The target was the bacterial addiction module toxin RelE: MNYSILSTEKFDKLLKRLARKHPSIKSDLTALLTSLQTDPTQGASLGRNCYKVRLAIKSKAKGKSGGARVITHLHISETTVILLTIYDKAEKEDLTPNELEELLAALAL

The starting design was this nanobody, numbered sequentially along its chain: QVQLQESGGGLVQAGGSLRLSCAASGRTSDVYYMGWFRQAPGKEREFVAAIKLSWDLPNYADSVKGRFTISRDNAKNTVYLQMNSLKPEDTAVYYCAASTRPYSILRYAYWGQGTQVTVSS

Predicted starting complex, target first:
């Protein structure tokens, strides 16, 4: 079963900024999105059907760590993964619980 | 207040290719997704593909993944469906659709008139 992949406006804006800094990131993300469609629960669970998924950035050539993190929300009843936010690990250590609640509140449909 | 015009349908032999186009006009600033649905005679309309207009994120029905590609030309407000390796089962009227819903790719408010695609064996 393949999940649909959607994204928030916040994710889209942050991806655009990161793509200017890291030219390979959209290509790197494409591989992850393909994997998420068949394995939507991958990554470290944050609760609330949210996951933190590591994204290697090929254009960051130095170091094996320090890529990006993608925060996902799994909406099982709609067979959908929503990309909530993305950040460069070098710029942000972790997502706080309050930040997660804000991201989920923005999804109020 | 969004108008959609499809083009590019026609008759093609199995294994062949077609490229559908959908031009959007009107109040397109509120559109989050443009996509394609199809309906064969006697069957329910089914989702084919959609693209998110902010960064071209595509989604495909399982039946067309790997064969069809959705894309767009931002400068022309036009979305394309490249259909390769066509099968007789792909025969249908193809409808372009536009959605103003950010978190659903299955609910569309605006529809074109449709373009016939016929795949002969």
């Amino acid at each position: 079963m393949n999940y649909s992949i959607l994204s928030t406006e916040k994710f889209d804006k942050l991806l655009k900024r990161l793509a200017r800094k890291h030219p390979s990131i959209k290509s790197d993300l494409t591989a992850l999105l393909t994997s998420l469609q068949t394995d939507p629960t991958q990554g470290a669970s944050l609760g609330r059907n949210c996951y933190k998924v590591r994204l290697a950035i090929k254009s960051k050539a130095k170091g094996k760590s320090g890529g990006a993190r993608v925060i996902t929300h799994l909406h099982i009843s709609e067979t959908t993964v929503i990309l909530l936010t993305i950040y460069d690990k070098a710029e942000k250590e972790d997502l706080t619980p309050n930040e997660l609640e804000e991201l989920l509140a923005a999804l109020a449909l | 207040q969004v108008q959609l015009q499809e083009s590019g349908g026609g008759l093609v032999q199995a294994g062949g290719s077609l490229r559908l186009s959908c031009a959007a006009s009107g109040r397109t600033s509120d559109v989050y997704y443009m996509g394609w649905f199809r309906q064969a005679p006697g069957k329910e309309r089914e989702f084919v593909a959609a693209i998110k207009l902010s960064w071209d994120l595509p989604n495909y029905a399982d039946s067309v993944k790997g064969r069809f590609t959705i894309s767009r030309d931002n400068a022309k407000n036009t979305v394309y469906l490249q259909m390769n390796s066509l099968k007789p089962e792909d025969t249908a009227v193809y409808y372009c659709a536009a959605s103003t819903r950010p978190y659903s790719i299955l609910r569309y408010a605006y529809w074109g008139q449709g373009t016939q695609v016929t795949v002969s064996s």

Every structure and binding effect here was computed rather than measured, and any of these predictions could be mistaken.

## Positions 32, 57 and 103

The first mutant was Y32->I + L57->I + Y103->S, and its predicted affinity for the target worsened. In the starting design, Y32 in CDR1 had rested against the target's E9, L57 in CDR2 against its I5 and L6, and Y103 in CDR3 against its T8 and L107. The mutant could not be placed reliably on RelE. Losing two aromatic rings may have removed useful surface, but no single change could be blamed.

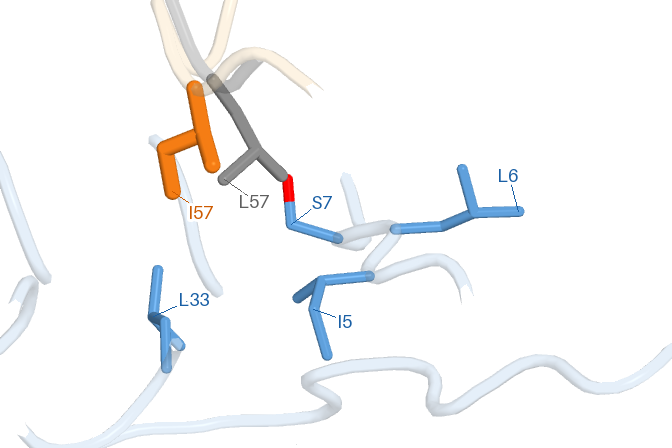
L57->I laid onto the earlier design's pose near I5, L6, S7 and L33, with the old side chain gray, the new one orange and target residues blue. Throughout, dashed lines are the polar contacts of just the one model drawn; only those that persist from model to model count as bonds in the text.

## Two leucines in CDR3

The Y103->L + I105->L mutant showed improved binding in the prediction. L103 kept the tyrosine's contacts with the target's T8 and L107 and also reached its L6, while L105 lay against L6 as the isoleucine had. Two leucines plausibly fitted this largely nonpolar patch better, although their contributions were not separated. Both changes were carried forward.

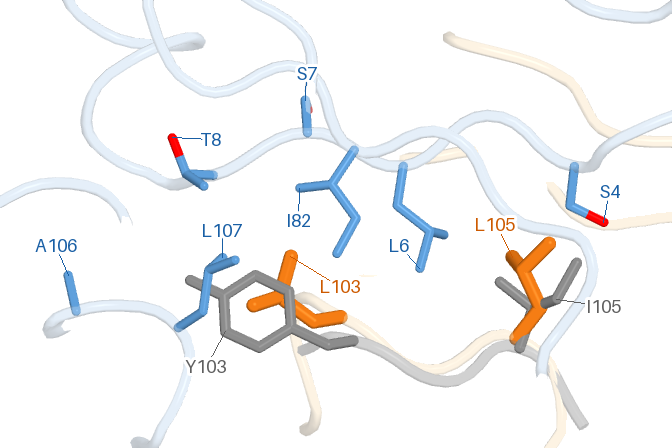
Y103->L + I105->L, with target residues including L6, T8, I82 and L107.

## Positions 33, 59 and 103

One would have expected Y33->E + N59->Y + L103->F to bind far more weakly than the best design so far. The binder's Y33 and L103 had both touched the target's L6, and N59 had hydrogen-bonded to the backbone of its I5. No dependable pose emerged. A charge beside a leucine and the loss of the asparagine's amide were both plausible costs.

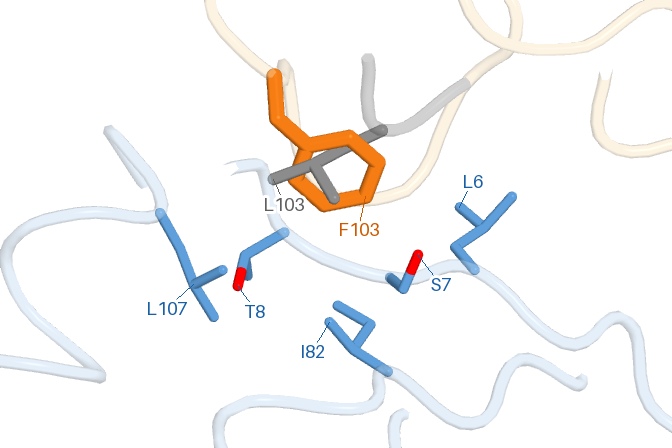
L103->F, with target residues L6, S7, T8, I82 and L107.

## Polar side chains at 57, 102 and 105

So how did L57->N + P102->K + L105->D compare with the best design so far? It was predicted to bind much more weakly. The two leucines had covered the target's I5 and L6, and P102 had grazed its S7, but none of the replacements held a steady contact.

The binder shifted, making new hydrogen bonds from Y32 to the target's D12 and from Y33 to its S7. It lost those from Y32 to E9, K52 to the S7 backbone, and S54 to D12. The new bonds apparently could not make up for these losses and the missing hydrophobic packing.

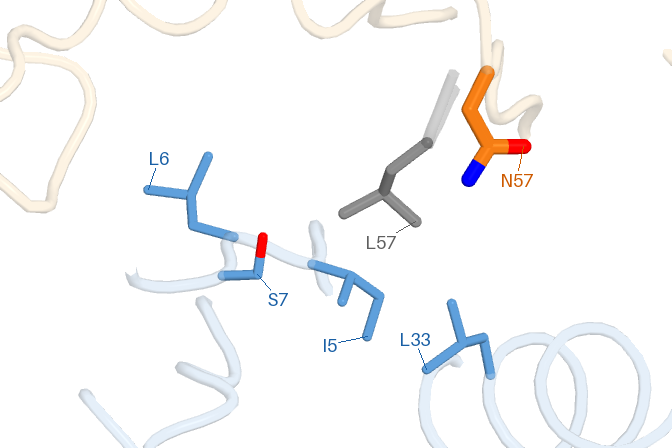
L57->N, with target residues I5, L6, S7 and L33.

## Aspartate at 102

With P102->D alone, the binder was expected to bind far less tightly. The proline had only brushed the target's S7, yet the mutant had no trustworthy placement. So faint a contact did not explain the drop. Proline restricts the backbone, and it may have helped shape CDR3 in this particular sequence.

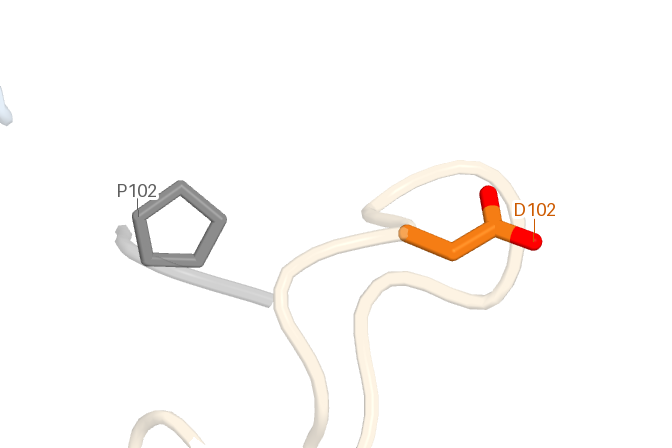
P102->D laid onto the earlier design's pose, with no target residue close enough to be drawn.

## Nonpolar side chains at 54, 57 and 102

The modelled interface of S54->L + L57->F + P102->L was likely worse than that of the best design so far. L54 still touched the target's D12 but could not form the serine's hydrogen bond. F57 kept the target's I5 and traded L6 for L33, while L102 settled against T8 and E9. The binder's Y32 lost its hold on E9. The added bulk seemed a poor exchange for hydrogen bonds to two acidic residues.

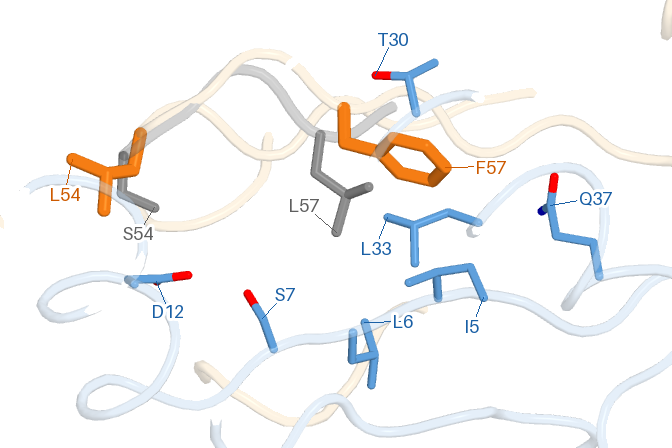
L57->F + S54->L, with target residues including I5, L6, D12 and L33.

## Aspartate at 59

Next came N59->D, and predicted affinity fell sharply. The asparagine, in CDR2, had lain against the target's S4 and bonded to the backbone of I5, both in a strand. The mutant yielded no credible pose. Aspartate has nearly the same shape, but it is charged and its side chain cannot donate a hydrogen bond, so the amide probably mattered.

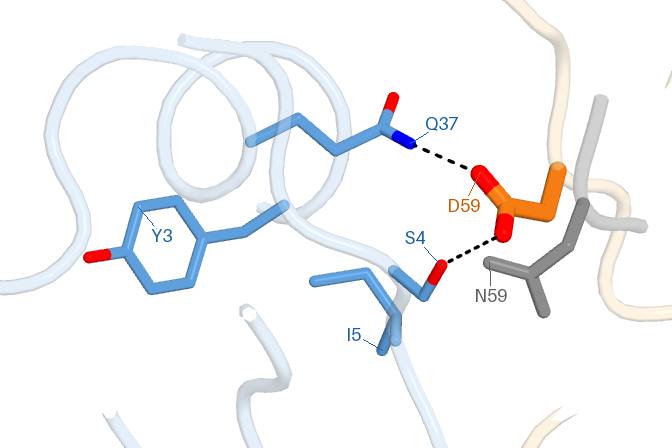
N59->D, with target residues Y3, S4, I5 and Q37.

## Asparagine at 54

The S54->N mutant showed reduced binding in the model. Like the serine, the asparagine touched the target's D12 and hydrogen-bonded to it, so the contacts left the result unexplained. Perhaps the smaller serine made that bond with better geometry.

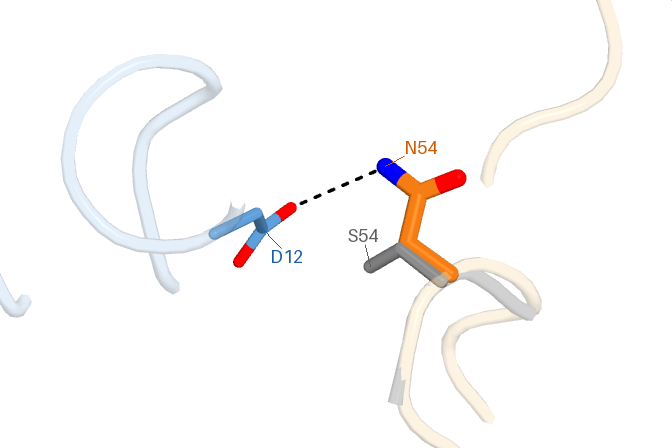
S54->N, with target residue D12.

## Positions 57 and 104

One would have expected L57->I + S104->D to bind more weakly than the best design so far. I57 touched the target's I5 and L33 instead of I5 and L6, and the binder's W55 stopped packing against D12. D104 only skimmed the target's L6, as the serine had. Either the altered CDR2 packing or a charge near that leucine could have been responsible.

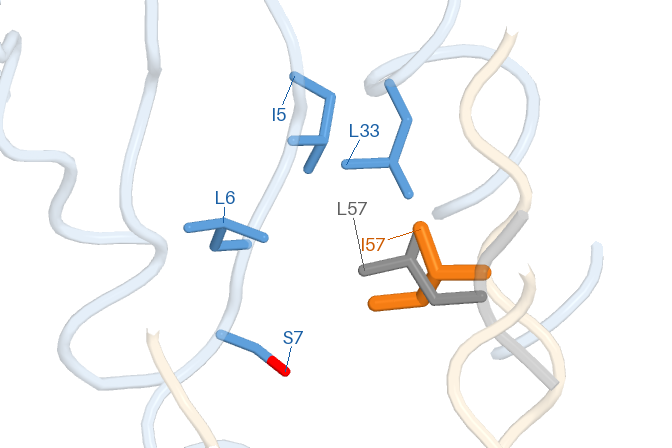
L57->I, with target residues I5, L6, S7 and L33.

## Positions 33 and 57

Set against the best design so far, Y33->L + L57->G was predicted to be a much weaker binder. Both original residues had leaned on the target's L6, and L57 on its I5 too. The model found no convincing arrangement for the mutant. Shrinking one side chain and removing the other probably left that strand poorly covered.

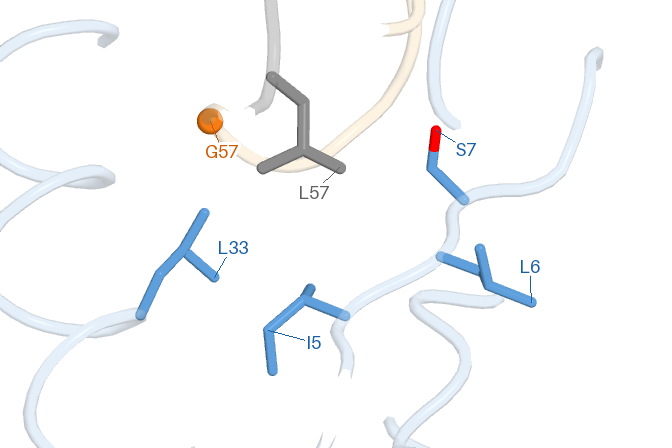
L57->G laid onto the earlier design's pose, with target residues I5, L6, S7 and L33.

## Proline at 104

With S104->P, binding was expected to be far looser. The serine had made only glancing contact with the target's L6, and the mutant's placement was uncertain. The cause may have lain within CDR3, since proline removes a backbone NH and could have distorted the loop between L103 and L105.

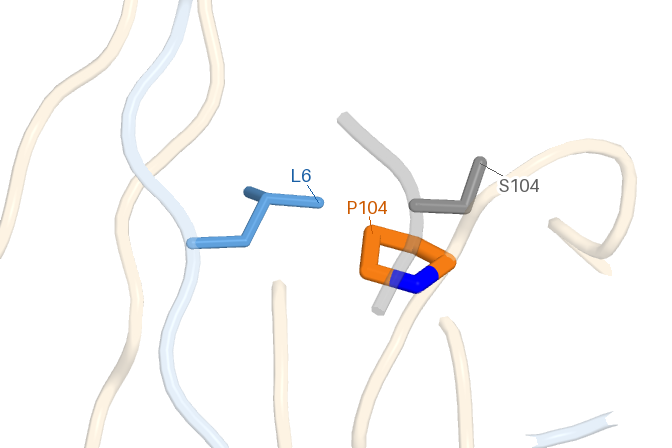
S104->P, with target residue L6.

## Positions 52 and 57

The computed interface of K52->P + L57->N was likely far worse than that of the best design so far. K52 in CDR2 had hydrogen-bonded to both the side chain and backbone of the target's S7 and formed a salt bridge with its D12. Proline could supply none of this, and asparagine was a poor chemical match for the target's I5 and L6. No reliable pose remained, and the two effects could not be separated.

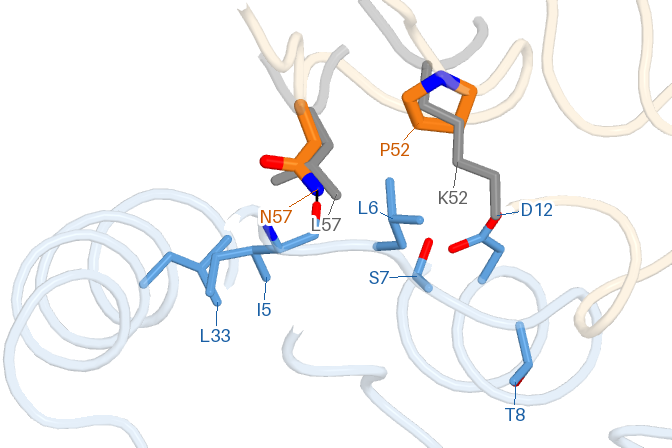
L57->N + K52->P, with target residues including I5, L6, S7 and D12.

## Positions 57, 102 and 106

Then came L57->Y + P102->D + L106->T, and predicted affinity improved. Y57 lay against the target's I5 and L33, bridging a strand and a helix. D102 hydrogen-bonded to the backbone of the target's E9, where the proline had merely grazed S7. Position 106 had no lasting target contact before or after, and the binder's W55 lost its packing on D12.

P102->D had fared very badly alone, so its effect apparently depended on the accompanying changes. All three were carried forward, with the credit shared.

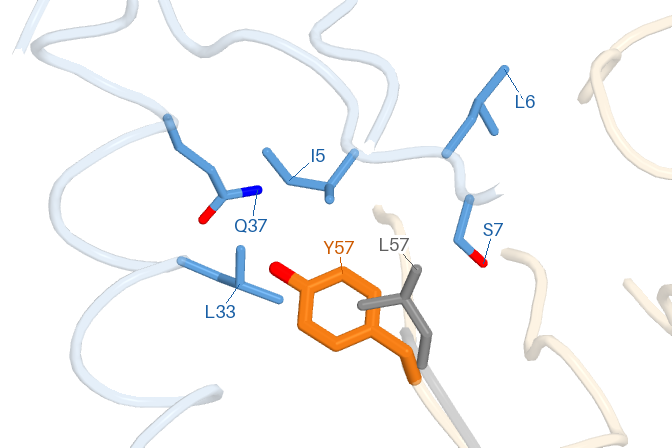
L57->Y, with target residues I5, L6, S7, L33 and Q37.

## Arginine at 57

The Y57->R mutant showed greatly reduced predicted binding. Arginine kept the target's L33 but lost I5. The binder also lost hydrogen bonds from W55 to the target's S7 and D12, and from Y32 to its E9. A flexible, charged side chain seemed unable to replace the ring on this hydrophobic surface.

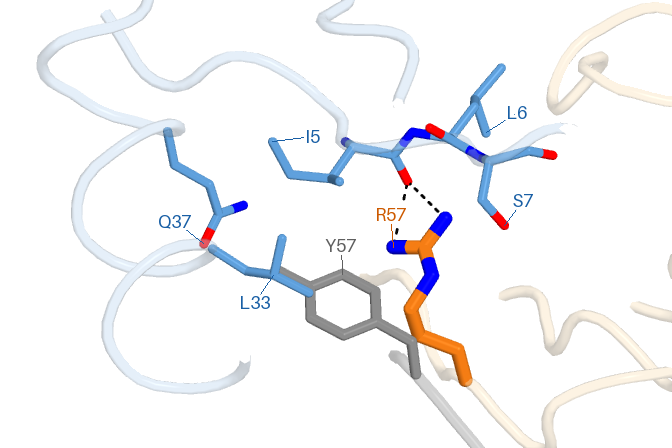
Y57->R, with target residues I5, L6, S7, L33 and Q37.

## Threonine at 54 with arginine at 57

One would have expected S54->T + Y57->R to bind far more weakly than the best design so far. S54 had bonded to the target's D12 and Y57 had covered its I5 and L33, but this mutant could not be positioned with any assurance. Threonine retained a hydroxyl, yet offered no rescue. Since arginine alone had been so costly, little could be concluded about threonine itself.

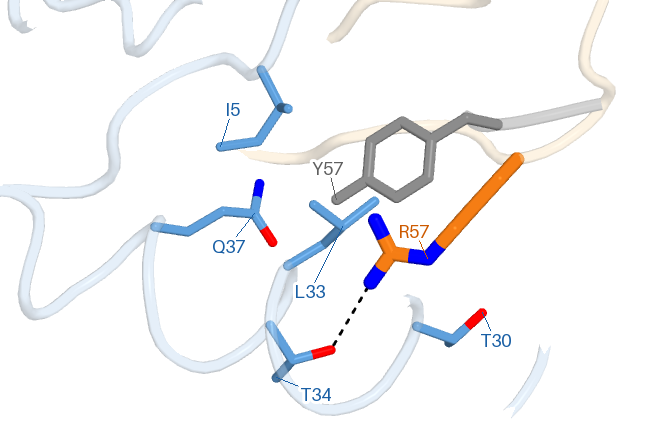
Y57->R, with target residues I5, T30, L33, T34 and Q37.

## Histidine at 102

So what about D102->H against the best design so far? The prediction was weaker binding. Histidine rested on the target's T8 and E9 but lacked the aspartate's bond to the E9 backbone, and the binder's Y32 lost its own bond to E9. Leucine here had come with the same contacts and the same Y32 loss, suggesting that bulk at 102 disturbed that neighbor.

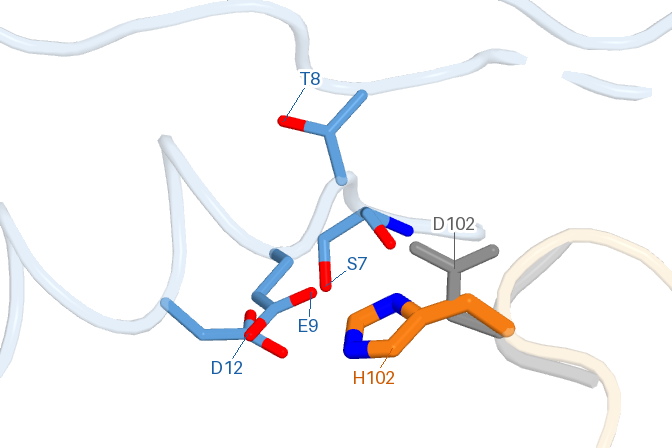
D102->H, with target residues S7, T8, E9 and D12.

## Phenylalanine at 57

With Y57->F, the binder was expected to bind much less tightly. Only a hydroxyl was removed, and the ring still touched the target's I5 and L33, now adding T30. However, the binder's W55 lost its hydrogen bonds to the target's S7 and D12, keeping only a new packing contact with S7, and S54 stopped packing on D12. The hydroxyl may have held the ring, and with it CDR2, in a position that allowed those bonds.

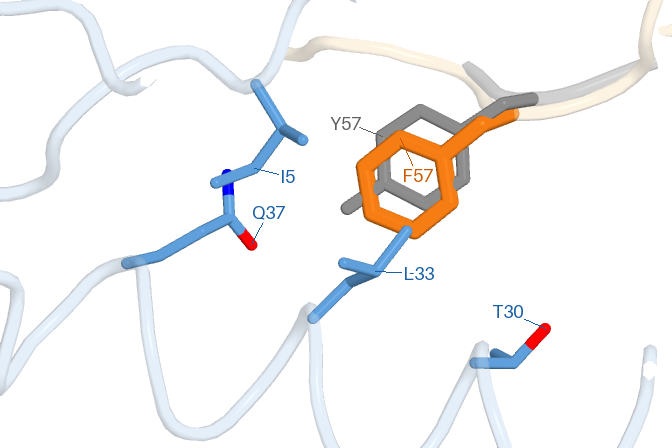
Y57->F, with target residues I5, T30, L33 and Q37.

## Isoleucine at 34

The modelled interface with M34->I was likely better than that of the best design so far. Neither side chain at this CDR1 position made steady contact with RelE, so the contacts gave no explanation. This residue usually points into a nanobody's core, where isoleucine might have steadied the loop. The change was kept.

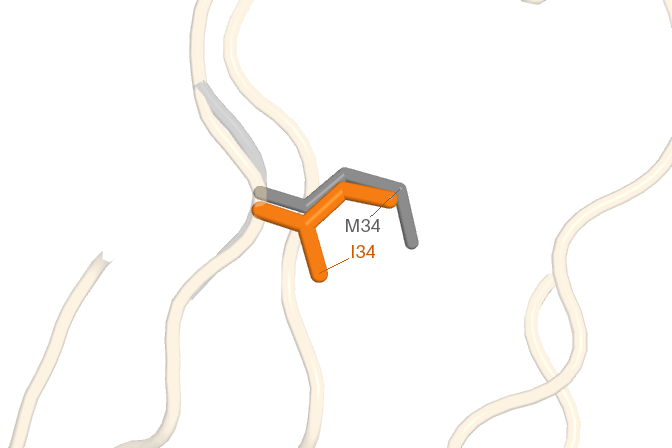
M34->I, with no target residue close enough to be drawn.

## Phenylalanine at 103

With L103->F, predicted affinity worsened. The leucine by now touched only the target's T8, and phenylalanine exchanged that contact for L107, while the binder's D102 moved against T8. The ring may have been too large to sit as leucine did, which would also fit the earlier gain when tyrosine was replaced.

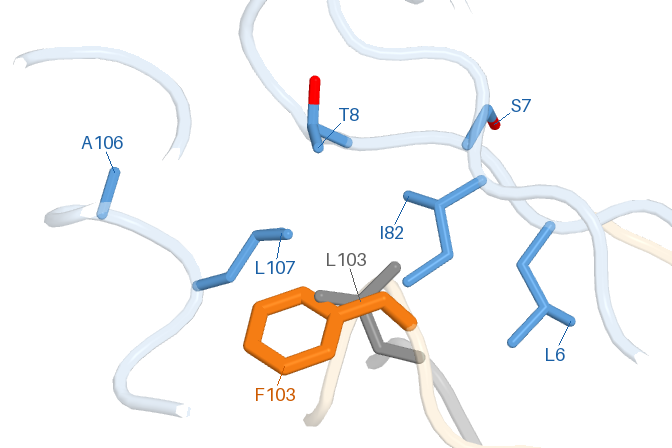
L103->F, with target residues including L6, T8, I82 and L107.

## The overall best design

The best design carried M34->I + L57->Y + P102->D + Y103->L + I105->L + L106->T. It had a confidently modelled interface and was predicted to bind far better than the starting nanobody.

Its sequence was: QVQLQESGGGLVQAGGSLRLSCAASGRTSDVYYIGWFRQAPGKEREFVAAIKLSWDYPNYADSVKGRFTISRDNAKNTVYLQMNSLKPEDTAVYYCAASTRDLSLTRYAYWGQGTQVTVSS

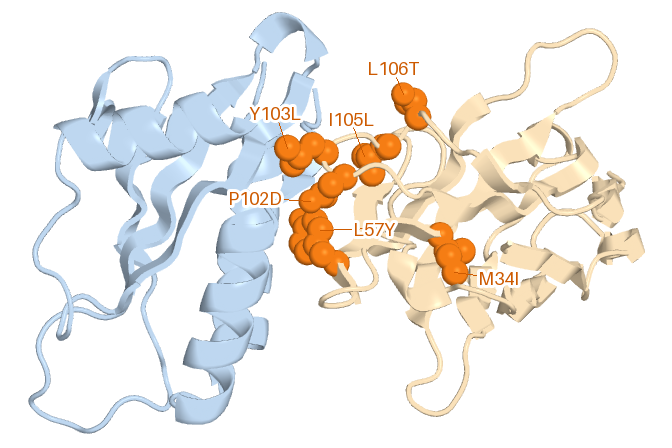
The whole final complex, with the target pale blue, the binder pale orange and the side chains that differ from the start as orange spheres.

## What RelE wanted from a binder

The predictions favored an interface carried mainly by CDR2, with polar groups aimed at the target's S7 and D12. The binder's K52 bonded to S7 and formed a salt bridge with D12, while a small serine at 54 bonded to D12. W55, which was never varied, bonded to both and packed against the target's F11, L15, L29 and L33.

At binder position 57 they favored tyrosine, whose ring covered the target's I5 and L33. In the final model it also hydrogen-bonded to the target's Q37, a plausible reason for its advantage over phenylalanine. Position 59 called for a neutral amide against the target's I5 backbone. The binder's Y32 and framework D62 added hydrogen bonds to the target's E9 and N2.

In CDR3, the predictions favored leucines at 103 and 105, against the target's T8 and L6. Aspartate at 102 was favored only in the company of Y57 and T106, and isoleucine at 34 seemed to help indirectly.

They argued against arginine or phenylalanine in place of Y57, aspartate at 59, proline at 104, and bulkier residues at 54, 102 or 103. Mutants that put charge beside the target's L6 or stripped away its hydrophobic cover also fared poorly, though always with several changes at once. Above all, extra packing was not predicted to pay when it cost hydrogen bonds to the target's S7, E9 or D12.